The target is the bacterial cell division protein ZapA.

Target sequence: MSNITIEINNREFLIACPDGEEERVLKLAERFSERVSKISERLNDLDHQRLFLIAGIEAEEDNQNILESQGIEQSTRRLKKILERLEKVE

Starting nanobody, numbered sequentially along the chain: QVQLVESGGGLVQAGGSLRLSCAASGIPADRYARAWYRQDPGKQRALVARISSGSITYYDDSVKGRFTISRDNAKNTVHLQMNSLKPEDTAVYYCNAWNPGTDEEYWGQGTQVTVSS

Predicted structure:
């Protein structure tokens, strides 16, 4: 375990990180910080607790949209294969 | 066209100092995190030091207290001050720029640092 410093919404956090994961966690924190910054520009007067909550929900929504898109692509590919087989039934 | 150009590498005796510089063109300085990586012979690149767009620094444990990363946004340049150099610091050093908002990433050509015992 090592400790790394991250900054989100002009606040510093010290977080514990498994050895070897520091670069990955730093990049994740910076992506999240960018998300928070964009929300803060849109929505004035939010305390940081509500701001982080909104950012977390938005990130989870994006994750769910990605999973849905991958599932749709996979199903479309399977359906194409089935249709190709059905067209050969003669 | 984005370019990252490293300078300041070379041969130095153990205990000595070097200052690496990396000038960027084609990117806005204040939107990118900057970093130095090094690649030991026969190994993968490893993060040495990083400075966020907000100037938060990170150092690998092997270089803490000896290396200092800094940025000069007016010149779009990042520096690595390397003090108390050890033979183990011998590697090719690469600078990196990464935009966390767009995921754009750029690398320099690398500069050799050789520390003789």
């Amino acid at each position: 375990m090592s400790n790394i410093t991250i900054e989100i919404n002009n606040r510093e956090f010290l977080i514990a990180c498994p050895d070897g994961e520091e670069e990955r966690v730093l990049k994740l924190a910076e992506r999240f910080s960018e998300r928070v910054s964009k929300i803060s520009e849109r929505l004035n007067d939010l305390d940081h607790q509500r701001l982080f909550l909104i950012a977390g929900i938005e990130a989870e929504e994006d994750n769910q949209n990605i999973l849905e898109s991958q599932g749709i692509e996979q199903s479309t590919r399977r359906l194409k294969k089935i249709l190709e087989r059905l067209e050969k039934v003669e | 066209q984005v370019q990252l150009v490293e300078s300041g590498g070379g041969l130095v005796q153990a205990g000595g100092s070097l200052r690496l510089s990396c000038a960027a063109s084609g990117i806005p300085a204040d939107r990118y995190a900057r970093a130095w990586y090094r690649q030991d012979p026969g190994k993968q690149r490893a993060l040495v030091a990083r400075i966020s767009s907000g100037s938060i620094t990170y150092y690998d444990d092997s270089v803490k207290g000896r290396f200092t990363i800094s940025r000069d946004n007016a010149k779009n340049t990042v520096h690595l001050q390397m003090n108390s150099l050890k033979p183990e610091d011998t590697a090719v050093y690469y600078c990196n720029a990464w935009n966390p908002g767009t995921d754009e990433e750029y690398w320099g050509q690398g500069t050799q640092v050789t520390v003789s015992s």

Every structure and effect described here is a prediction, and none rests on a binding measurement.

## Mutant 1

What does G54N/P100S/G101Y do to the starting nanobody? The modelled interface deteriorates. In the start, P100 in CDR3 rests against the target's E30 and R31, while G54 only grazes target E7 and G101 grazes target E34 and K38. The mutant has no reliable pose, so the loss cannot be traced to one mutation.

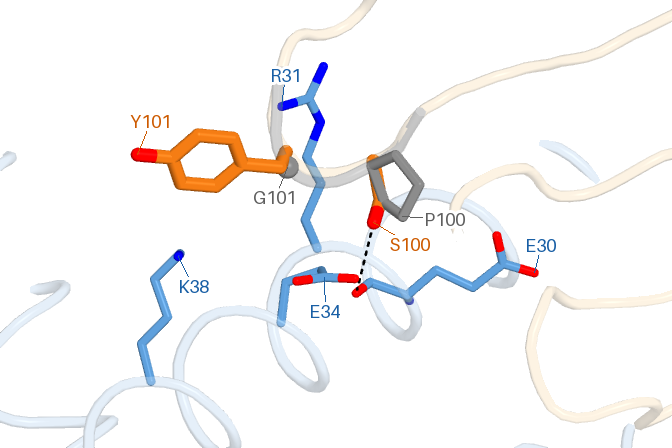
P100S and G101Y are shown beside target E30, R31, E34 and K38, with old side chains gray, new ones orange and target residues blue. Only one of the repeated predictions is pictured each time, with dashes for its possible hydrogen bonds; the text goes by what most predictions agree on, which may be fewer bonds.

## Mutant 2

How does the start respond to W98F/G101A/D103Y in CDR3? Its modelled interface deteriorates, and no dependable pose emerges. W98 lies across the target's K27, E30 and R31, and D103 forms a salt bridge with that arginine. Shrinking the ring while removing the charge may loosen the hold on this helix, though G101A could also contribute.

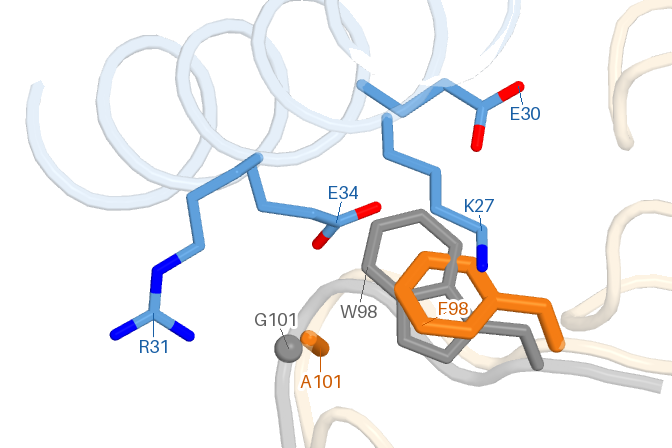
W98F and G101A are drawn with target K27, E30, R31 and E34.

## Mutant 3

What follows from G54D/D103F? The modelled interface deteriorates sharply, leaving the binder's placement uncertain. Aspartate at CDR2 position 54 would sit near the target's E7, where like charges may repel, and phenylalanine cannot keep the salt bridge from D103 to target R31.

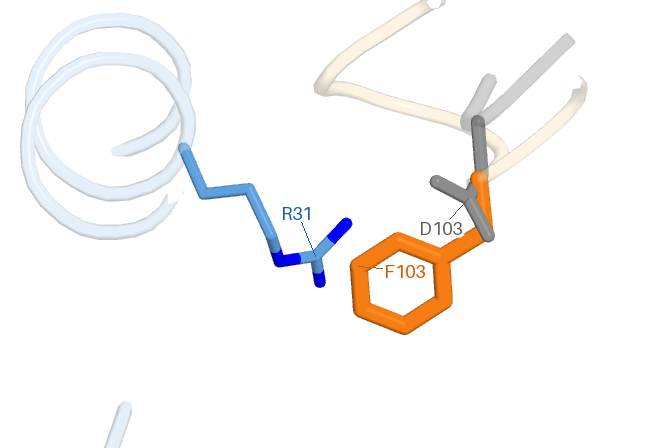
D103F is shown next to target R31.

## Mutant 4

How does R50E/W98Y/P100H fare? There is a large deterioration in the modelled interface, with no trustworthy pose. R50 in CDR2 leans on the target's L26 and K27 and pairs with its E30, so reversing the charge plausibly turns attraction into repulsion. The other mutations simultaneously alter the packing on target E30 and R31.

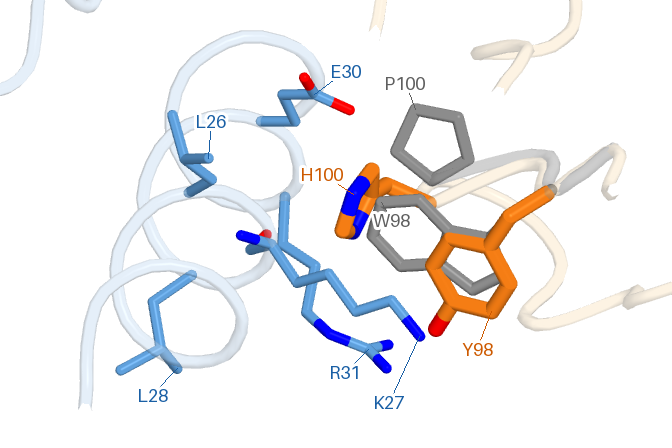
P100H and W98Y, laid onto the earlier pose, appear with target L26, K27, L28, E30 and R31.

## Mutant 5

What happens with P100T/G101N, confined to CDR3? The modelled interface deteriorates badly, and no clear pose remains. Proline restricts the backbone, whereas glycine permits unusual turns. Replacing both may reshape the loop that holds P100 against the target's E30 and R31.

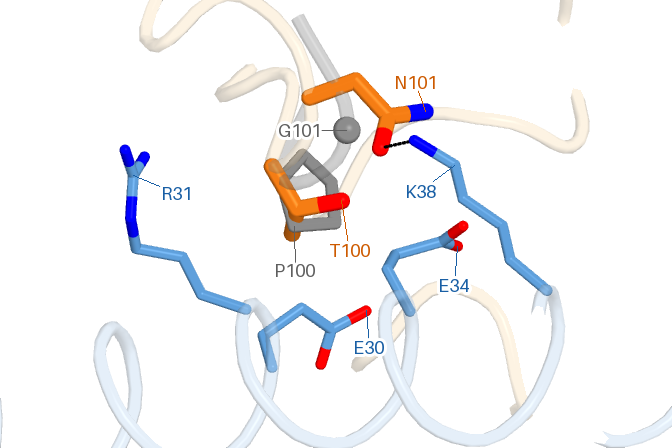
P100T and G101N are seen near target E30, R31, E34 and K38.

## Mutant 6

What is the effect of Y58W/D103Q? The modelled interface improves, and this mutant replaces the start as the current lead. W58 in CDR2 covers the same target residues as the tyrosine, I4, E22 and L26, and its broader ring may suit this partly hydrophobic patch. Q103 trades the salt bridge to target R31 for packing, while the backbone of binder P100 gains a hydrogen bond to that arginine. The salt bridge thus appears dispensable, although neither mutation can take sole credit.

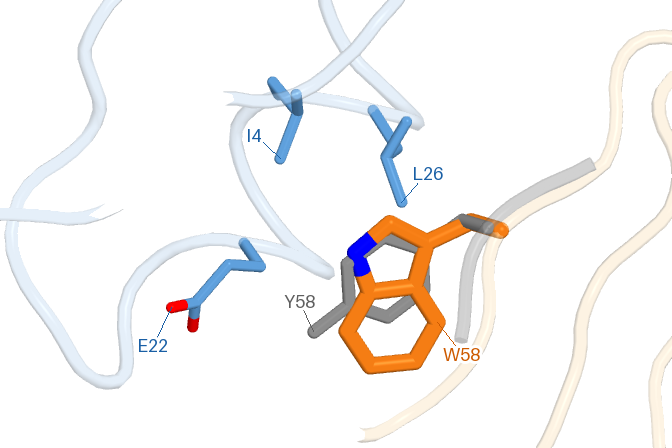
Y58W is drawn against target I4, E22 and L26.

## Mutant 7

How does the current lead take A33H/S52G/G101P? The modelled interface deteriorates severely and lacks a convincing pose. A33 in CDR1 brushes the target's E30, and S52 in CDR2 sits against it. Histidine may crowd this spot as glycine removes a contact, and proline at 101 may constrain CDR3 unfavorably.

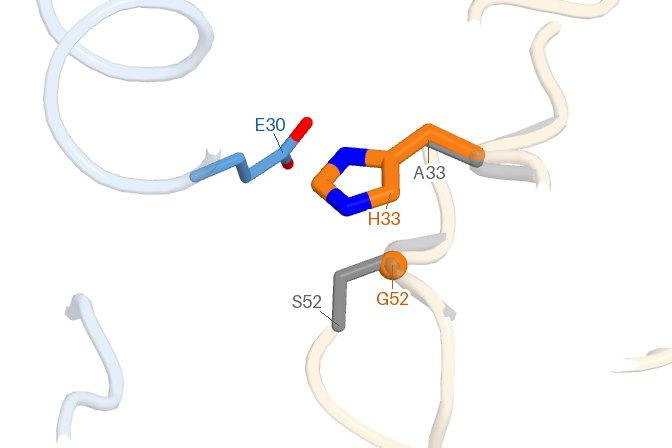
A33H and S52G, superimposed on the earlier pose, are shown by target E30.

## Mutant 8

What comes of W98H/G101W? The modelled interface is essentially unchanged, so the current lead stays. Where G101 hardly reached the target's R31 and E34, W101 lies along R31, E34, R35 and K38 and hydrogen-bonds to R31 through its backbone.

However, H98 keeps only target K27 from the tryptophan's contacts with K27 and R31. The binder's P100 and Q103 also lose their hydrogen bond and packing, respectively, with target R31, and R50 leaves target L26. Gains and losses seem to cancel.

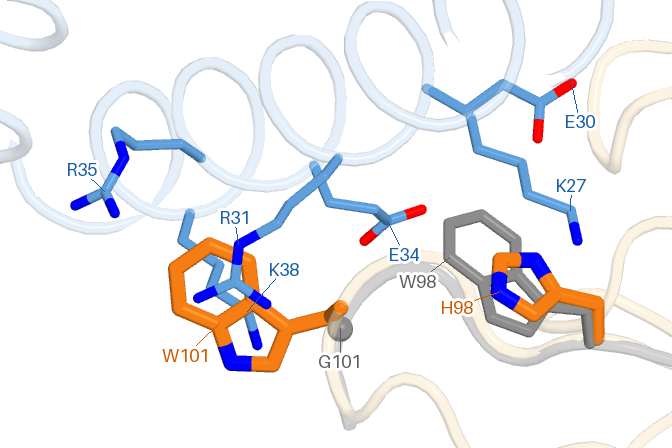
G101W and W98H appear with target K27, E30, R31, E34, R35 and K38.

## Mutant 9

Where does R50Q/S52D/P100A lead? To a steep deterioration of the modelled interface, without a credible pose. Glutamine relieves R50's closeness to the positive target K27 but forfeits the salt bridge to target E30, and D52 would put a negative charge beside that glutamate. These changes may matter alongside the loss of the proline.

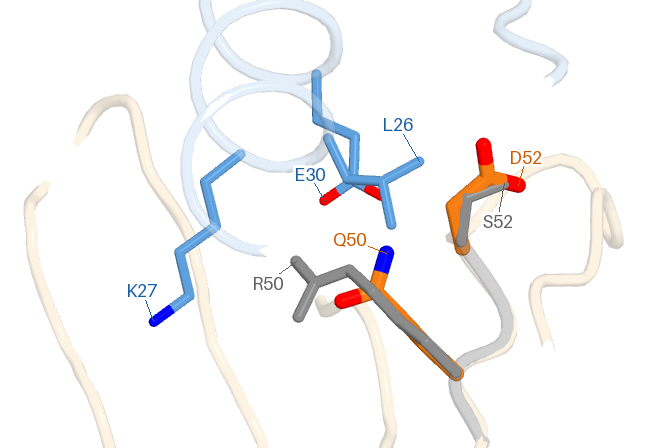
R50Q and S52D are overlaid on the earlier pose near target L26, K27 and E30.

## Mutant 10

What does A33S/G54K/I56L bring? The modelled interface improves, making this the current lead. S33 hydrogen-bonds to the target's E30, which alanine only skimmed. K54 reaches target E7 and forms a salt bridge that glycine could not offer. L56 keeps the isoleucine's contacts with T5 and E7 on the target's strand, exchanging E12 for I6. Charge pairing is an appealing explanation, but the mutations are not tested separately.

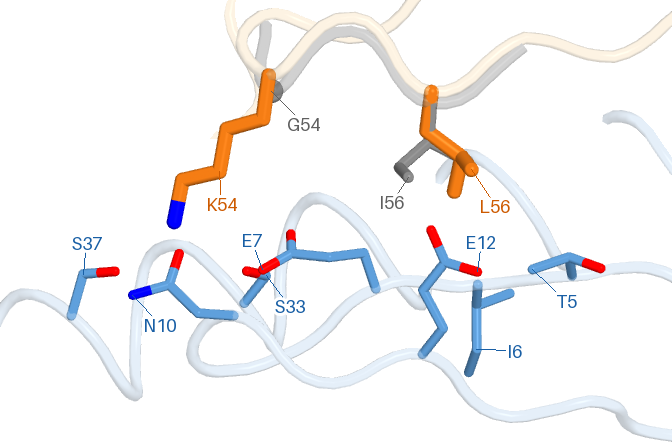
I56L and G54K are shown among target T5, I6, E7, N10, E12, S33 and S37.

## Mutant 11

How does S33N/P100V/Q103M compare with the current lead? Its modelled interface deteriorates greatly, and its pose is unresolved. The binder's S33 hydrogen-bonds to target E30, P100 meets both E30 and R31, and Q103 rests on R31. Disturbing all of them together may unseat the binder from this helix.

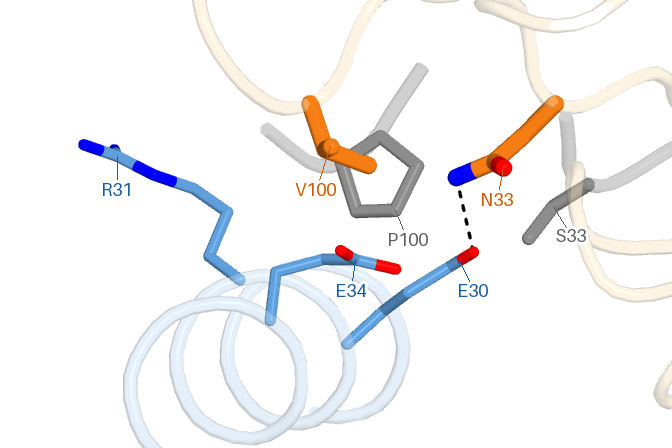
P100V and S33N are drawn near target E30, R31 and E34.

## Mutant 12

What results from R50Y/P100A/G101S? The modelled interface deteriorates. Y50 still touches the target's L26 but leaves K27, and its link to E30 is now a hydrogen bond. A100 preserves the proline's contacts, and S101 adds a hydrogen bond to target E34. Binder S53 also takes over from binder S33 in bonding to target E30. A plausible reading is that these neutral bonds do not make up for the arginine's salt bridge.

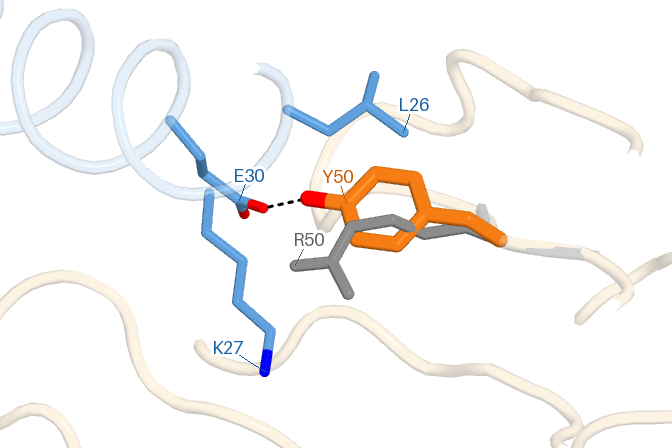
R50Y is seen with target L26, K27 and E30.

## Mutant 13

What happens when the current lead receives S33A/W98H/G101W? The modelled interface improves, and this mutant becomes the current lead. W101 again spans the target's R31, E34, R35 and K38, with a backbone hydrogen bond to R31. Its flat ring probably suits the carbon-rich stems of these charged side chains. H98 retains only target K27, and A33 gives up the hydrogen bond to target E30.

Elsewhere in the binder, S52 settles against target E30 and K54 gains hydrogen bonds to target S33 and S37, while R50 and Q103 lose their packing on target L26 and R31, respectively. This design differs from mutant 8 only by G54K/I56L, suggesting that the CDR3 pair pays off when CDR2 is better anchored.

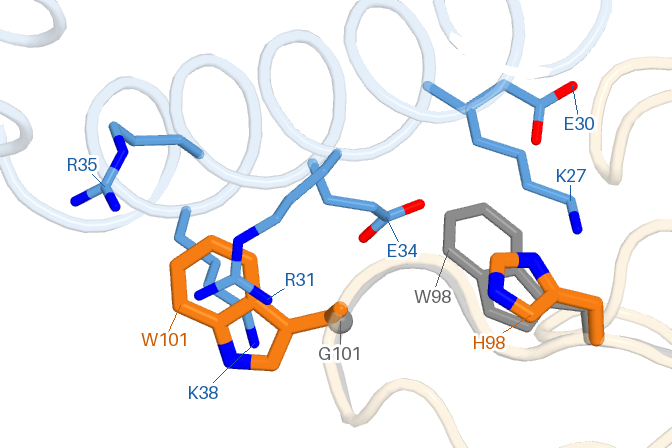
G101W and W98H are shown alongside target K27, E30, R31, E34, R35 and K38.

## Mutant 14

What is the outcome of R50K/S52D in CDR2? The modelled interface deteriorates heavily, and no firm pose is found. Lysine keeps the positive charge but may not reproduce arginine's geometry against the target's E30. As in mutant 9, D52 would place an acid next to that glutamate, so either mutation could be responsible.

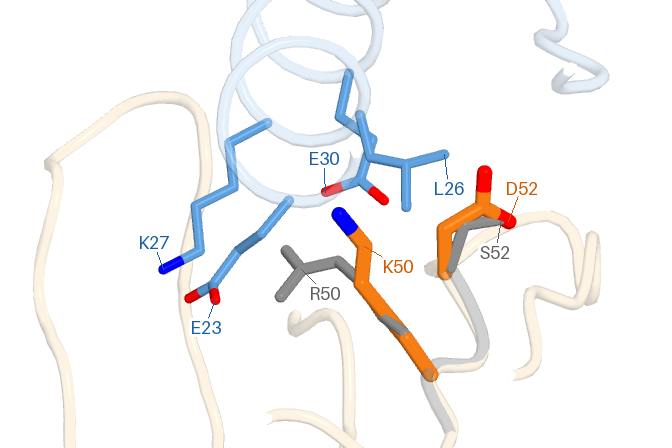
R50K and S52D, placed on the earlier pose, appear with target E23, L26, K27 and E30.

## Mutant 15

How does K54D/H98D/W101G perform? A major deterioration of the modelled interface follows, with the pose in doubt. D54 would face the target's E7 with a like charge in place of a salt bridge. G101 removes the ring lying along target R31 to K38, and D98 replaces the histidine resting on target K27. Anchors in both loops are probably lost together.

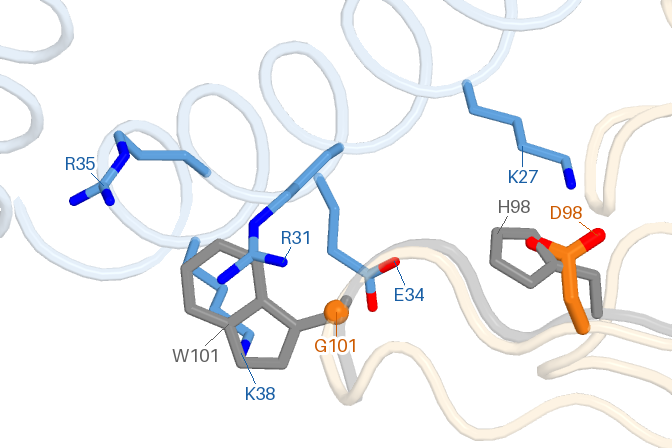
W101G and H98D are drawn with target K27, R31, E34, R35 and K38.

## Mutant 16

What does K54Q/W58F/P100E change? The modelled interface deteriorates drastically, giving no settled pose. Glutamine cannot form K54's salt bridge to the target's E7, and phenylalanine offers less surface to target E22 and L26. E100 might pair with target R31, but it would also approach target E30.

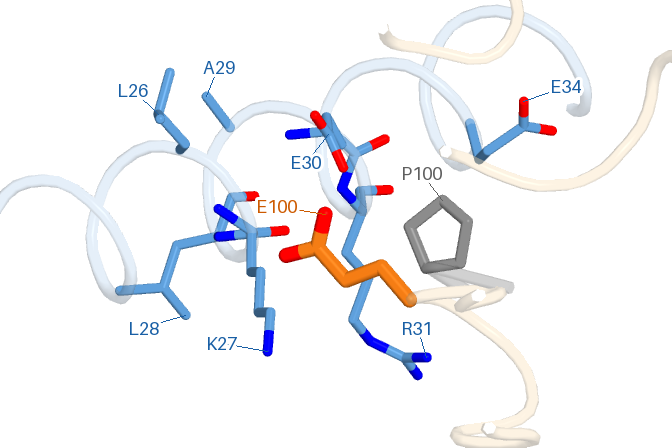
P100E is mapped onto the earlier pose beside target L26, K27, L28, A29, E30, R31 and E34.

## Mutant 17

What is predicted for R50S/W58D/E105D? The modelled interface deteriorates by a wide margin, and the binder cannot be placed reliably. Serine removes the salt bridge to the target's E30, and D58 swaps a ring for an acid near target E22 and L26. In CDR3, the shorter D105 may struggle to maintain the glutamate's salt bridge to target K27.

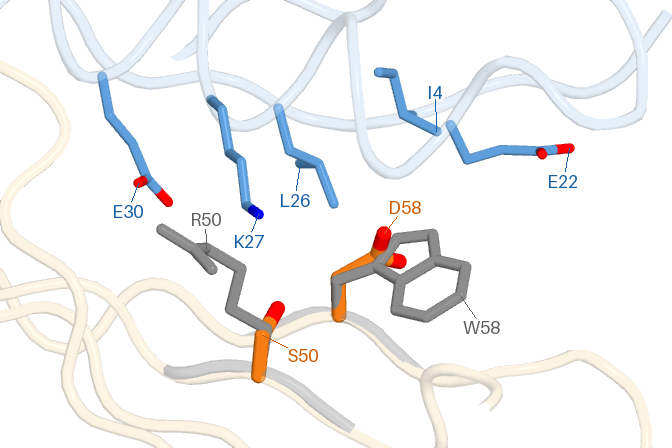
W58D and R50S, set on the earlier pose, are shown with target I4, E22, L26, K27 and E30.

## Mutant 18

How does S52Q/P100D/W101F turn out? The modelled interface deteriorates strongly, with no well-defined pose. Glutamine may be too long for the place S52 occupies against the target's E30, and D100 would bring an acid near the same residue. F101 remains aromatic but may cover less of the helix than tryptophan.

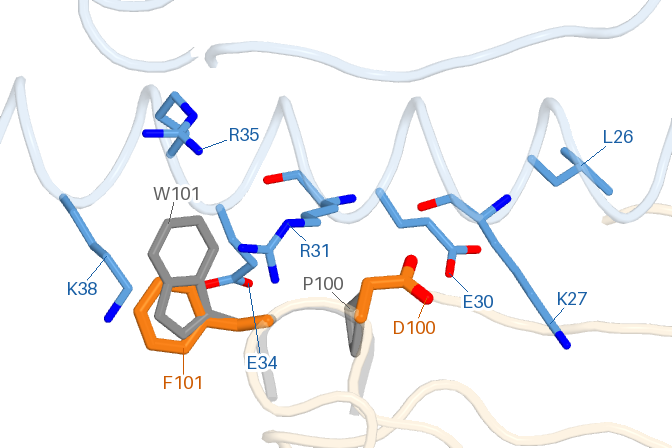
W101F and P100D are overlaid on the earlier pose with target L26, K27, E30, R31, E34, R35 and K38.

## What the predictions favor

The best design is mutant 13, which carries G54K/I56L/Y58W/W98H/G101W/D103Q relative to the start. Its modelled interface is greatly improved, though the prediction is only moderately confident.

Final sequence: QVQLVESGGGLVQAGGSLRLSCAASGIPADRYARAWYRQDPGKQRALVARISSKSLTWYDDSVKGRFTISRDNAKNTVHLQMNSLKPEDTAVYYCNAHNPWTQEEYWGQGTQVTVSS

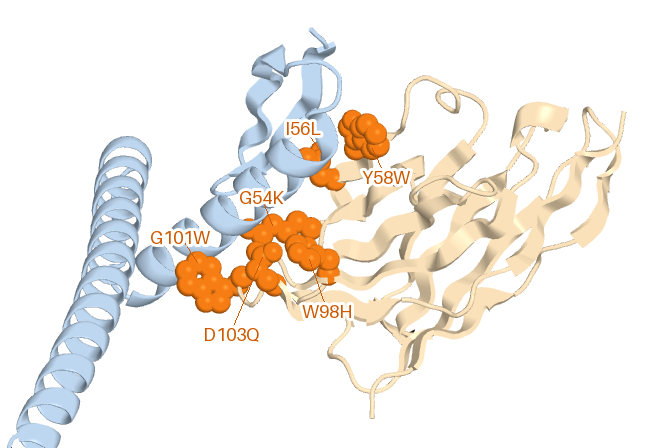
The whole final complex is shown with the target pale blue, the binder pale orange and side chains that differ from the start as orange spheres.

The predictions favor a binder that matches ZapA's charges: R50 for target E30, K54 for target E7, and E105 for target K27. Framework Y37 and L47 meet target E23 in both the starting and final designs, but are never varied.

Between the charge pairs, they favor broad packing: tryptophan at 58 over target E22 and L26, leucine at 56 along target T5 to E7, and tryptophan at 101 along target R31 to K38. W101 comes with histidine at 98, and that pair helps only with K54 and L56 present. Position 103 need not be charged.

Around target E30, the models favor small residues at 33 and 52 and proline at 100, although alanine can keep the proline's contacts. They argue against replacing R50 or putting acids near target E7, E22 and E30. Because every mutant combines mutations, these preferences for individual positions remain inferences.